# Nanobody substitutions against a RidA family protein

The target is a RidA family protein from Pyruvatibacter mobilis.

Target sequence: MTEVSRHNPDTLPDSARMGYTQVTTAPAGDLICMSGQVAWRRDGSPVPDSLGEQAQIAIDNVRLGLEAVGAGPANVTAMRVYVVGLTAENSAEAAGPLAGFFGGPAPCVTMIGVSSLAMPELKIEIEVMGVK

Starting nanobody, numbered sequentially: EVQLVESGGGLVQPGGSLRLSCAASDYISSSKLVGWYRQAPGKGREFVAAIVRSGRTVYADSVKGRFTISRDNSKNTVYLQMNSLRAEDTAVYYCAALQNREPFGFYWGQGTQVTVSS

Modelled complex:
Amino acid sequence: MTEVSRHNPDTLPDSARMGYTQVTTAPAGDLICMSGQVAWRRDGSPVPDSLGEQAQIAIDNVRLGLEAVGAGPANVTAMRVYVVGLTAENSAEAAGPLAGFFGGPAPCVTMIGVSSLAMPELKIEIEVMGVK
Amino acid sequence: EVQLVESGGGLVQPGGSLRLSCAASDYISSSKLVGWYRQAPGKGREFVAAIVRSGRTVYADSVKGRFTISRDNSKNTVYLQMNSLRAEDTAVYYCAALQNREPFGFYWGQGTQVTVSS
Repeated sequence: MTEVSRHNPDTLPDSARMGYTQVTTAPAGDLICMSGQVAWRRDGSPVPDSLGEQAQIAIDNVRLGLEAVGAGPANVTAMRVYVVGLTAENSAEAAGPLAGFFGGPAPCVTMIGVSSLAMPELKIEIEVMGVK
Repeated sequence: EVQLVESGGGLVQPGGSLRLSCAASDYISSSKLVGWYRQAPGKGREFVAAIVRSGRTVYADSVKGRFTISRDNSKNTVYLQMNSLRAEDTAVYYCAALQNREPFGFYWGQGTQVTVSS
């Protein structure tokens, strides 16, 4: 049984109040690597224009990918969020749909602004790593 | 640091309406985002709707067209108007606000139960 441990050392900023974790560790197990998820649905539905709606689709796809290998949000050790043209305001719009996904504080999180993603209509990409 | 209290939940028949309120203990207008989330028994918590500081709104696909989020800054309150309710909307509904500088620094309310059944 693999358990992801969360560590927030006093030598780093207080991330627990900020909803994420400074360091995660896990015992050896099956590594989970997932391609970055974007606002594409399997049925080919059009990509919505809204960053927030794209974030909802992308995190739903992360959930589906974890389920496919018998895992869930508790198995995630790190999440990276890539936002086209990230600003202080749109970071909130990106984060809103992601809130609650982990059922508590997020694991390690990095959110980064990028100039573009693989296709011009895409506004957000979410990449996770984990251990099962 | 903000404290949030949800109200307005209850029992309603399919097709009915409810209006949820999320009252804040501090200035709601300073929040980057206020949102509604829900959790059905045995399921994870899912996003429902959010309003950002500028007033833009985001809705989950499952509620778009039926639910409307709004904000009244003078009352420090965010509302969720829920119309055309379905059995699948049954859940505990939570309000959350993002006031921290970090993207995941949400403050959560205690939740209010919504039950849709005939």

All structures here are computed, and every effect on binding is a prediction drawn from them rather than a measurement.

## p.Val52Tyr, p.Phe104Glu and p.Gly105Asn

The binder's Val52 (CDR2) rests on target Glu93. In CDR3, Phe104 fills a largely hydrophobic target patch of Gly19, Met79, Ala95, Leu98, Val109 and Met111, while Gly105 forms a backbone hydrogen bond with target Met18.

The mutant ranks lower than the starting design. Tyr52 and Asn105 hydrogen-bond to the backbone of target Glu93 and Arg17, respectively, but Glu104 only grazes Met18. The likely cost is the vacated patch, where burying a carboxylate would be expensive.

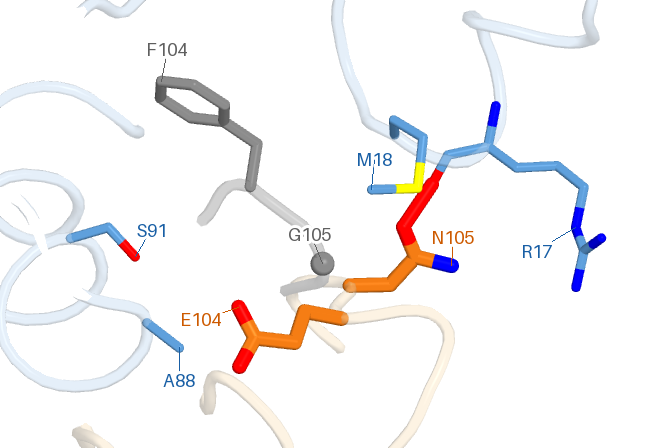
p.Phe104Glu and p.Gly105Asn near target Arg17 and Met18, with the old binder overlaid on the new pose (old side chains gray, new orange, target residues blue). Throughout, dashed lines are the polar contacts of just the one model drawn; the text counts only contacts that most of the models share.

## p.Ser54Asp, p.Arg56His and p.Tyr59Thr

In CDR2, Ser54 hydrogen-bonds to target Glu89, Arg56 forms a salt bridge with target Glu93, and Tyr59 brushes target Glu53.

The calculation sees little difference. Asp54 and Thr59 make no lasting contact, while His56 hydrogen-bonds to Glu93. The original polar contacts appear replaceable.

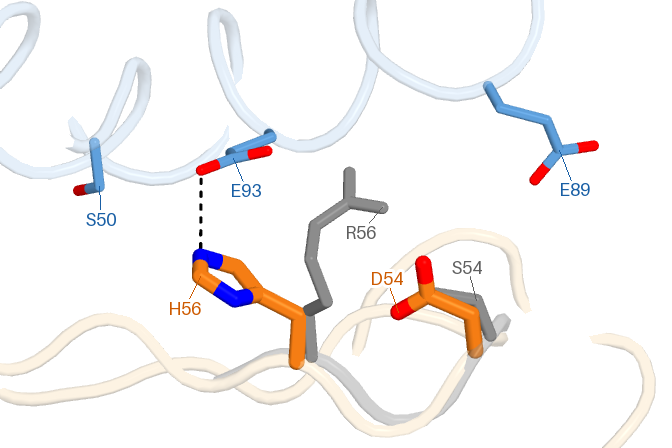
p.Arg56His and p.Ser54Asp beside target Glu89 and Glu93.

## p.Ser54Asp and p.Phe104His

This pair replaces the binder's hydrogen-bond partner for target Glu89 and its ring in the hydrophobic patch.

It is predicted to destabilize the complex greatly, and the pose changes. Asp54 has no steady partner, and His104 lies against target Thr110 and Met111, hydrogen-bonding to the latter's backbone. Since Asp54 is tolerated in the previous mutant, the polar histidine is the stronger suspect.

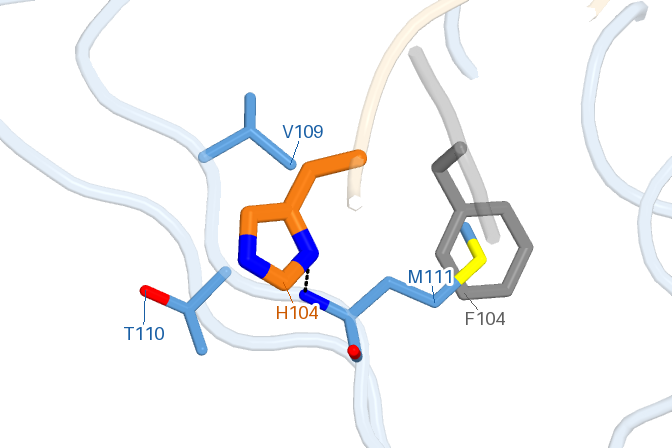
p.Phe104His near target Val109, Thr110 and Met111, with the old binder overlaid on the new pose.

## p.Ser54Lys, p.Phe104Tyr and p.Gly105Ile

The outgoing residues contact target Glu89, the hydrophobic patch and the Met18 backbone, respectively.

Together, the substitutions are expected to hurt. Lys54 merely leans on Glu89, Tyr104 leaves the patch for Met18, and Ile105 touches target Arg17 and Met18 without the backbone bond. Either the added hydroxyl or the branched residue replacing glycine could displace the loop.

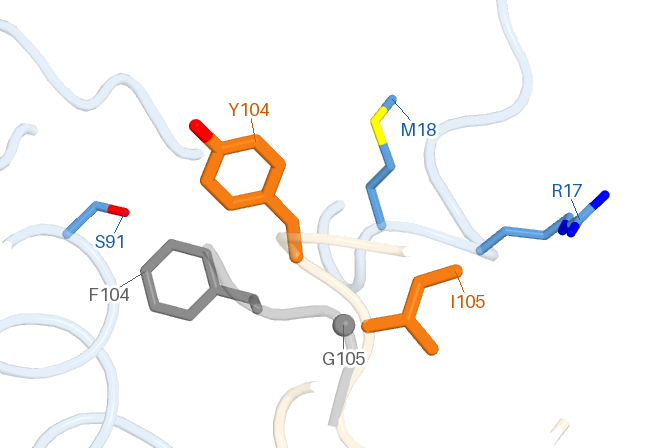
p.Phe104Tyr and p.Gly105Ile near target Arg17 and Met18, with the old binder overlaid on the new pose.

## p.Arg56Asn, p.Phe104Trp and p.Gly105Ala

Here Arg56, the salt-bridge partner of target Glu93, changes along with the CDR3 pair that holds the patch and target Met18.

This mutant ranks level with the start. Asn56 hardly reaches Glu93, but Trp104 covers the same patch, and both it and Ala105 hydrogen-bond to the Met18 backbone. A larger, mostly nonpolar ring seems acceptable.

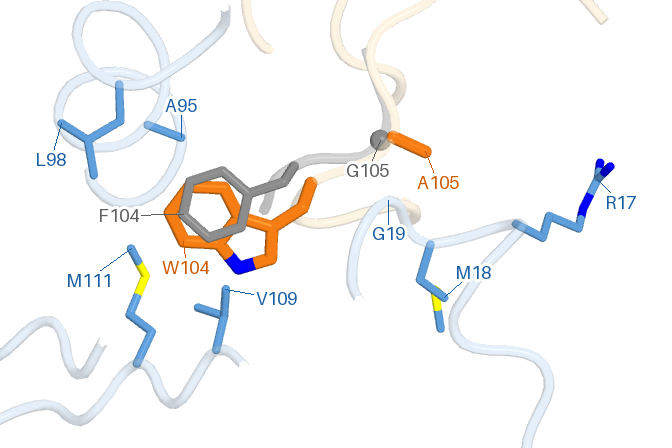
p.Phe104Trp and p.Gly105Ala with target Met18, Ala95, Leu98, Val109 and Met111.

## p.Leu33Tyr, p.Val58Tyr and p.Glu102Val

Leu33 (CDR1) sits on target Ala92 and Gly96, Val58 (CDR2) on target Gly52, Glu53 and Glu93, and Glu102 (CDR3) on target Met18.

The calculation disfavors the combination. Both tyrosines keep the old partners and Val102 adds target Arg17. Despite some gains elsewhere, binder Phe47 loses target Gly96 and Pro97, and binder Phe106 loses target Ala95. The bulky rings may prop the binder away from that helix.

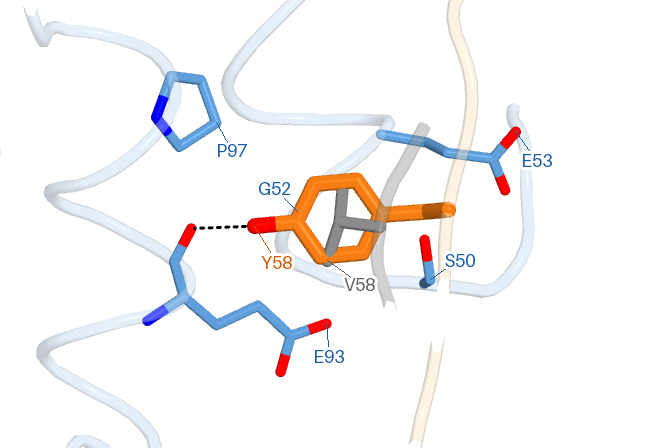
p.Val58Tyr beside target Gly52, Glu53, Glu93 and Pro97.

## p.Val52Leu and p.Pro103Leu

Val52 lies against target Glu93, and Pro103 (CDR3) only skims target Ala95.

The pair is predicted to stabilize the complex and becomes the best design so far. Leu52 also reaches target Ala92. Leu103 contacts target Met18, Tyr20 and Met111 and forms a backbone hydrogen bond with Met18. Added nonpolar burial and a backbone freed from the proline ring plausibly contribute, though neither substitution is tested alone.

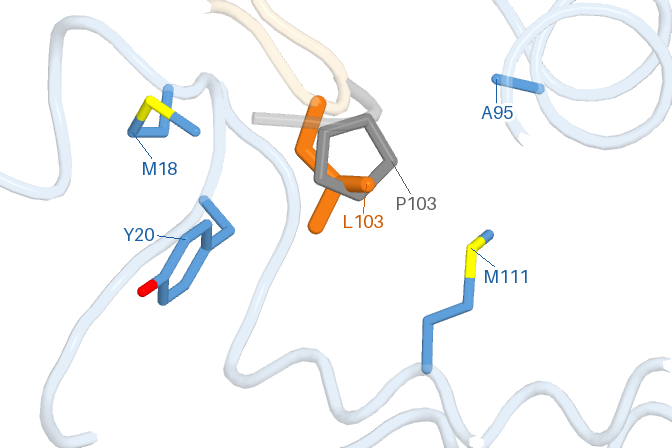
p.Pro103Leu among target Met18, Tyr20, Ala95 and Met111.

## p.Glu102Arg and p.Phe104Leu

In the design carrying Leu52 and Leu103, Glu102 grazes target Arg17 and Met18. Phe104 hydrogen-bonds to the Met18 backbone and covers target Gly19, Ala95, Leu98, Val109 and Met111.

The ranking stays about the same, so neither is kept. Arg102 lies along Arg17 and hydrogen-bonds to its backbone, perhaps offsetting the like charges. Leu104 keeps the Met18 bond plus Gly19, Ala95 and Val109, suggesting that the patch does not require an aromatic ring.

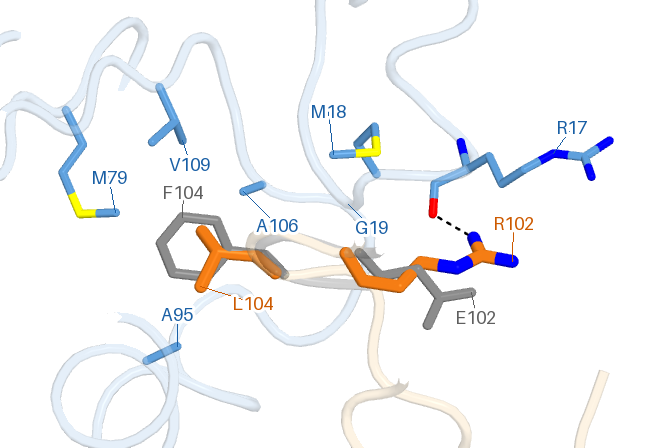
p.Phe104Leu and p.Glu102Arg with target Arg17, Met18, Gly19, Ala95 and Val109.

## p.Val58Ile and p.Phe104Leu

Val58 now touches target Gly52 and Glu93, and Phe104 occupies the patch.

Again the predicted effect is neutral. Ile58 keeps both partners, and Leu104 sits as in the previous mutant. Both substitutions preserve nonpolar character, which probably explains the tolerance.

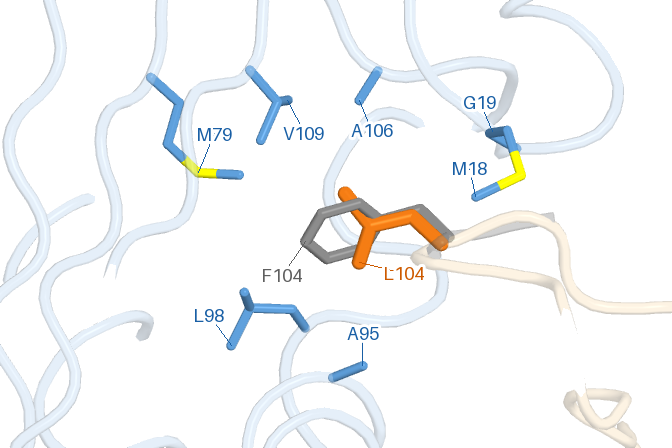
p.Phe104Leu against target Met18, Gly19, Ala95 and Val109.

## p.Lys32Ser, p.Glu102Arg and p.Phe104Leu

Lys32 (CDR1) rests on target Ala92, Glu102 brushes target Arg17 and Met18, and Phe104 fills the patch.

This mutant scores above the best design so far, and all three substitutions carry forward. Ser32 scarcely meets Ala92, Arg102 lies against Arg17, and Leu104 holds Gly19, Ala95 and Val109, while binder Leu103 loses its backbone bond to Met18. The other two substitutions are neutral without p.Lys32Ser, so it appears to make the difference in this background. The contacts do not explain why.

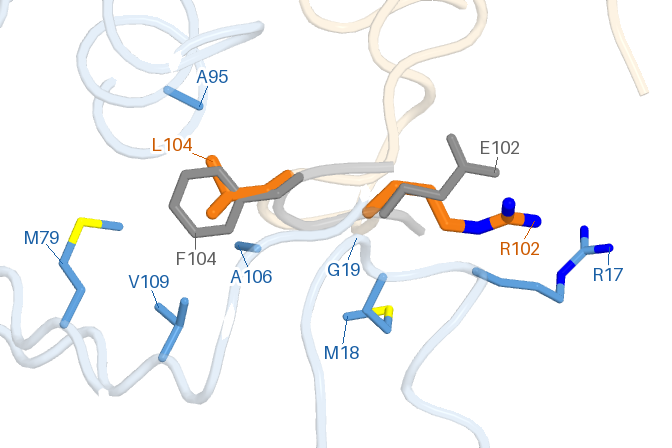
p.Phe104Leu and p.Glu102Arg near target Arg17, Met18, Ala95 and Val109.

## p.Ile28Val, p.Arg56Lys and p.Val58Ile

Ile28 (CDR1) has no steady target contact, Arg56 pairs with target Glu93, and Val58 touches target Gly52.

The mutant roughly ties the best design so far. Val28 stays off the interface, Lys56 preserves the salt bridge and Ile58 adds Glu93, while binder Tyr37 stops packing on target Gly96. Such conservative changes seem to matter little.

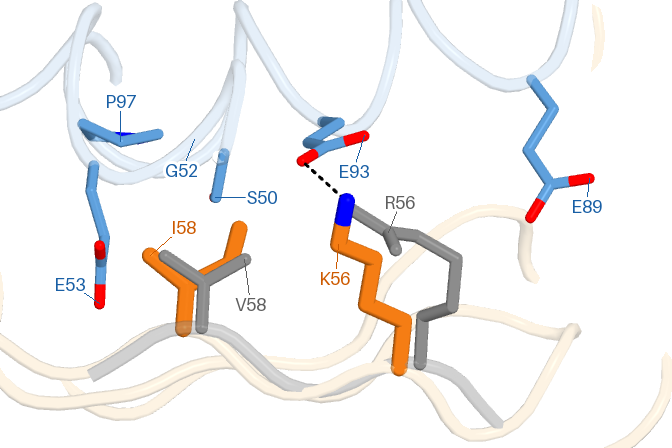
p.Val58Ile and p.Arg56Lys beside target Gly52, Glu53 and Glu93.

## p.Leu33Tyr, p.Leu98Met and p.Arg102Tyr

Binder Leu33 covers target Ala92 and Gly96, binder Leu98 (CDR3) also meets Ala92, and Arg102 lies against target Arg17.

The result ranks far lower. The new residues keep those partners, with Tyr102 adding target Met18, but binder Tyr37 and Phe47 stop packing on Gly96 and binder Leu52 loses Ala92. As in the earlier Tyr33 mutant, a ring here may crowd its neighbors off the helix.

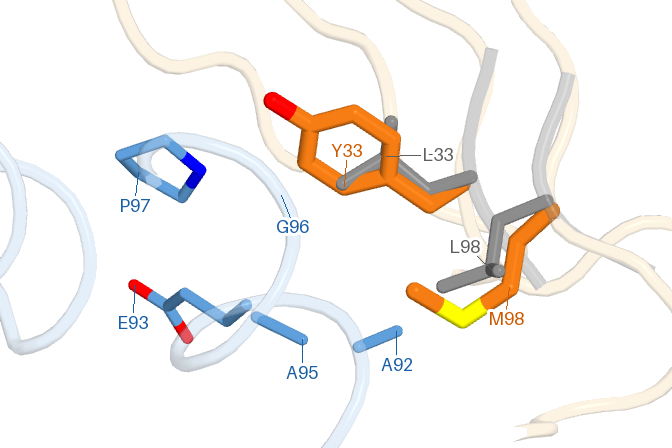
p.Leu33Tyr and p.Leu98Met over target Ala92, Ala95 and Gly96.

## p.Leu33Arg, p.Arg56Lys and p.Arg101Tyr

Leu33 sits on target Ala92 and Gly96, Arg56 pairs with target Glu93, and Arg101 (CDR3) grazes target Met18.

These substitutions are expected to hurt badly. Arg33 adds a hydrogen bond to the Glu93 backbone, Lys56 keeps the salt bridge, and Tyr101 contacts target Ala88 and Glu89. However, binder Phe47 leaves target Gly96 and Pro97, and binder Asp61 loses its salt bridge with target Arg41. Bulk at position 33 is again a plausible cause, although Tyr101 may contribute.

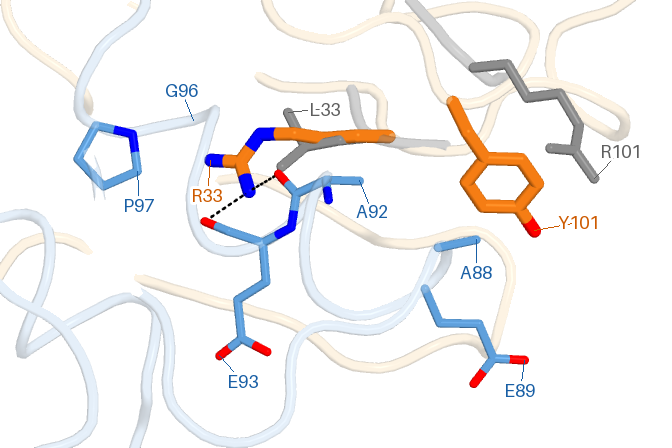
p.Leu33Arg and p.Arg101Tyr near target Ala88, Glu89, Ala92, Glu93 and Gly96.

## p.Arg56Lys and p.Arg101Gly

Arg56 forms the salt bridge with target Glu93, while Arg101 makes only glancing contact with target Met18.

No real change is predicted. Lys56 maintains the bridge and Gly101 still brushes Met18, so the Arg101 side chain probably adds little.

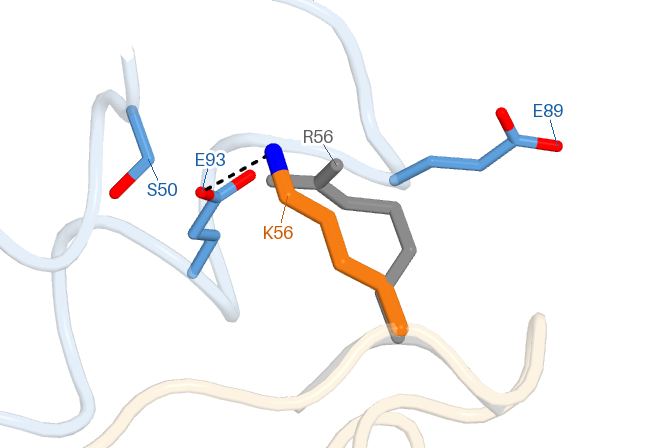
p.Arg56Lys beside target Ser50, Glu89 and Glu93.

## p.Val58Thr and p.Leu104Thr

Val58 touches target Gly52. Leu104 contacts target Gly19, Ala95 and Val109 and hydrogen-bonds to the Met18 backbone.

The mutant scores far below the best design so far. Its placement is too uncertain to assign contacts. A short, polar residue at 104 would fit the earlier pattern of losses there, but Thr58 cannot be ruled out.

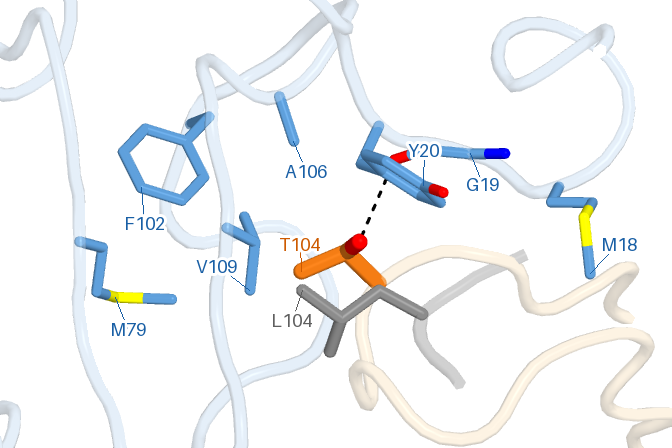
p.Leu104Thr with target Met18, Gly19, Met79 and Val109.

## p.Val58Tyr, p.Arg101Ile and p.Leu103Ile

Val58 meets target Gly52, Arg101 skims target Met18, and Leu103 rests on target Tyr20 and Met111.

The calculation strongly disfavors this set and yields no reliable binding arrangement. Tyr58 may be too large, or the β-branched isoleucines may distort CDR3, but there are no dependable contacts to decide between them.

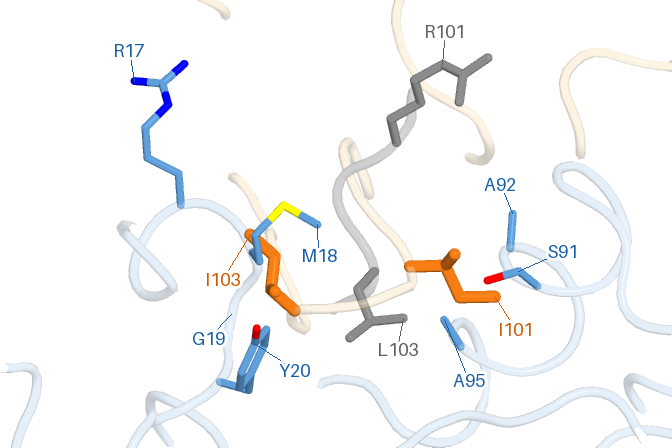
p.Leu103Ile and p.Arg101Ile near target Arg17, Met18 and Tyr20, with the mutant overlaid on the earlier design's pose.

## What the predictions favor

The best design overall carries p.Lys32Ser, p.Val52Leu, p.Glu102Arg, p.Pro103Leu and p.Phe104Leu. It ranks far higher than the start, and its interface is predicted with confidence.

Final sequence: EVQLVESGGGLVQPGGSLRLSCAASDYISSSSLVGWYRQAPGKGREFVAAILRSGRTVYADSVKGRFTISRDNSKNTVYLQMNSLRAEDTAVYYCAALQNRRLLGFYWGQGTQVTVSS

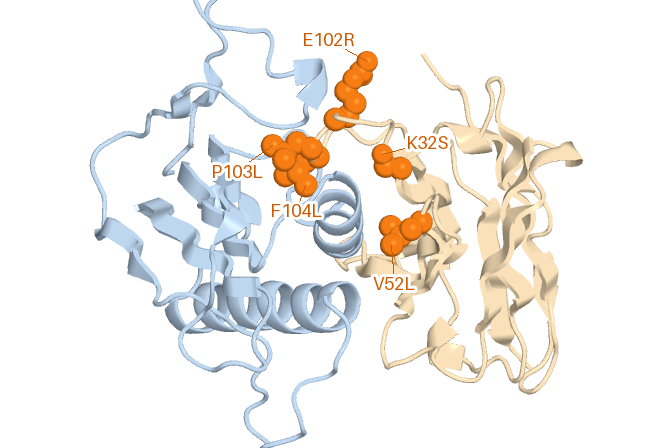
The final complex, with the target pale blue, the binder pale orange and the changed side chains as orange spheres.

The predictions favor a hydrophobic CDR3 anchor. Binder position 104 accepts Leu, Phe or Trp against target Gly19, Ala95 and Val109, while Leu103 covers target Tyr20 and Met111. Gly or Ala at 105 preserves the backbone bond to target Met18.

They also favor a close fit along the target helix from Ala92 to Pro97 and the residues just beyond it, supplied by binder Leu33, Leu52, Leu98 and Phe106 with framework Tyr37, Phe47 and Trp108. Ser is preferred over Lys at 32 in the final background, and Val or Ile suits 58. Binder Arg56, Asp61 and Lys64 form salt bridges with target Glu93, Arg41 and Glu53, respectively, though position 56 tolerates neutral residues.

The choices to avoid, all seen only in combination, are Glu, His, Tyr or Thr at 104, Tyr or Arg at 33, Tyr or Thr at 58, and anything larger than Ala at 105.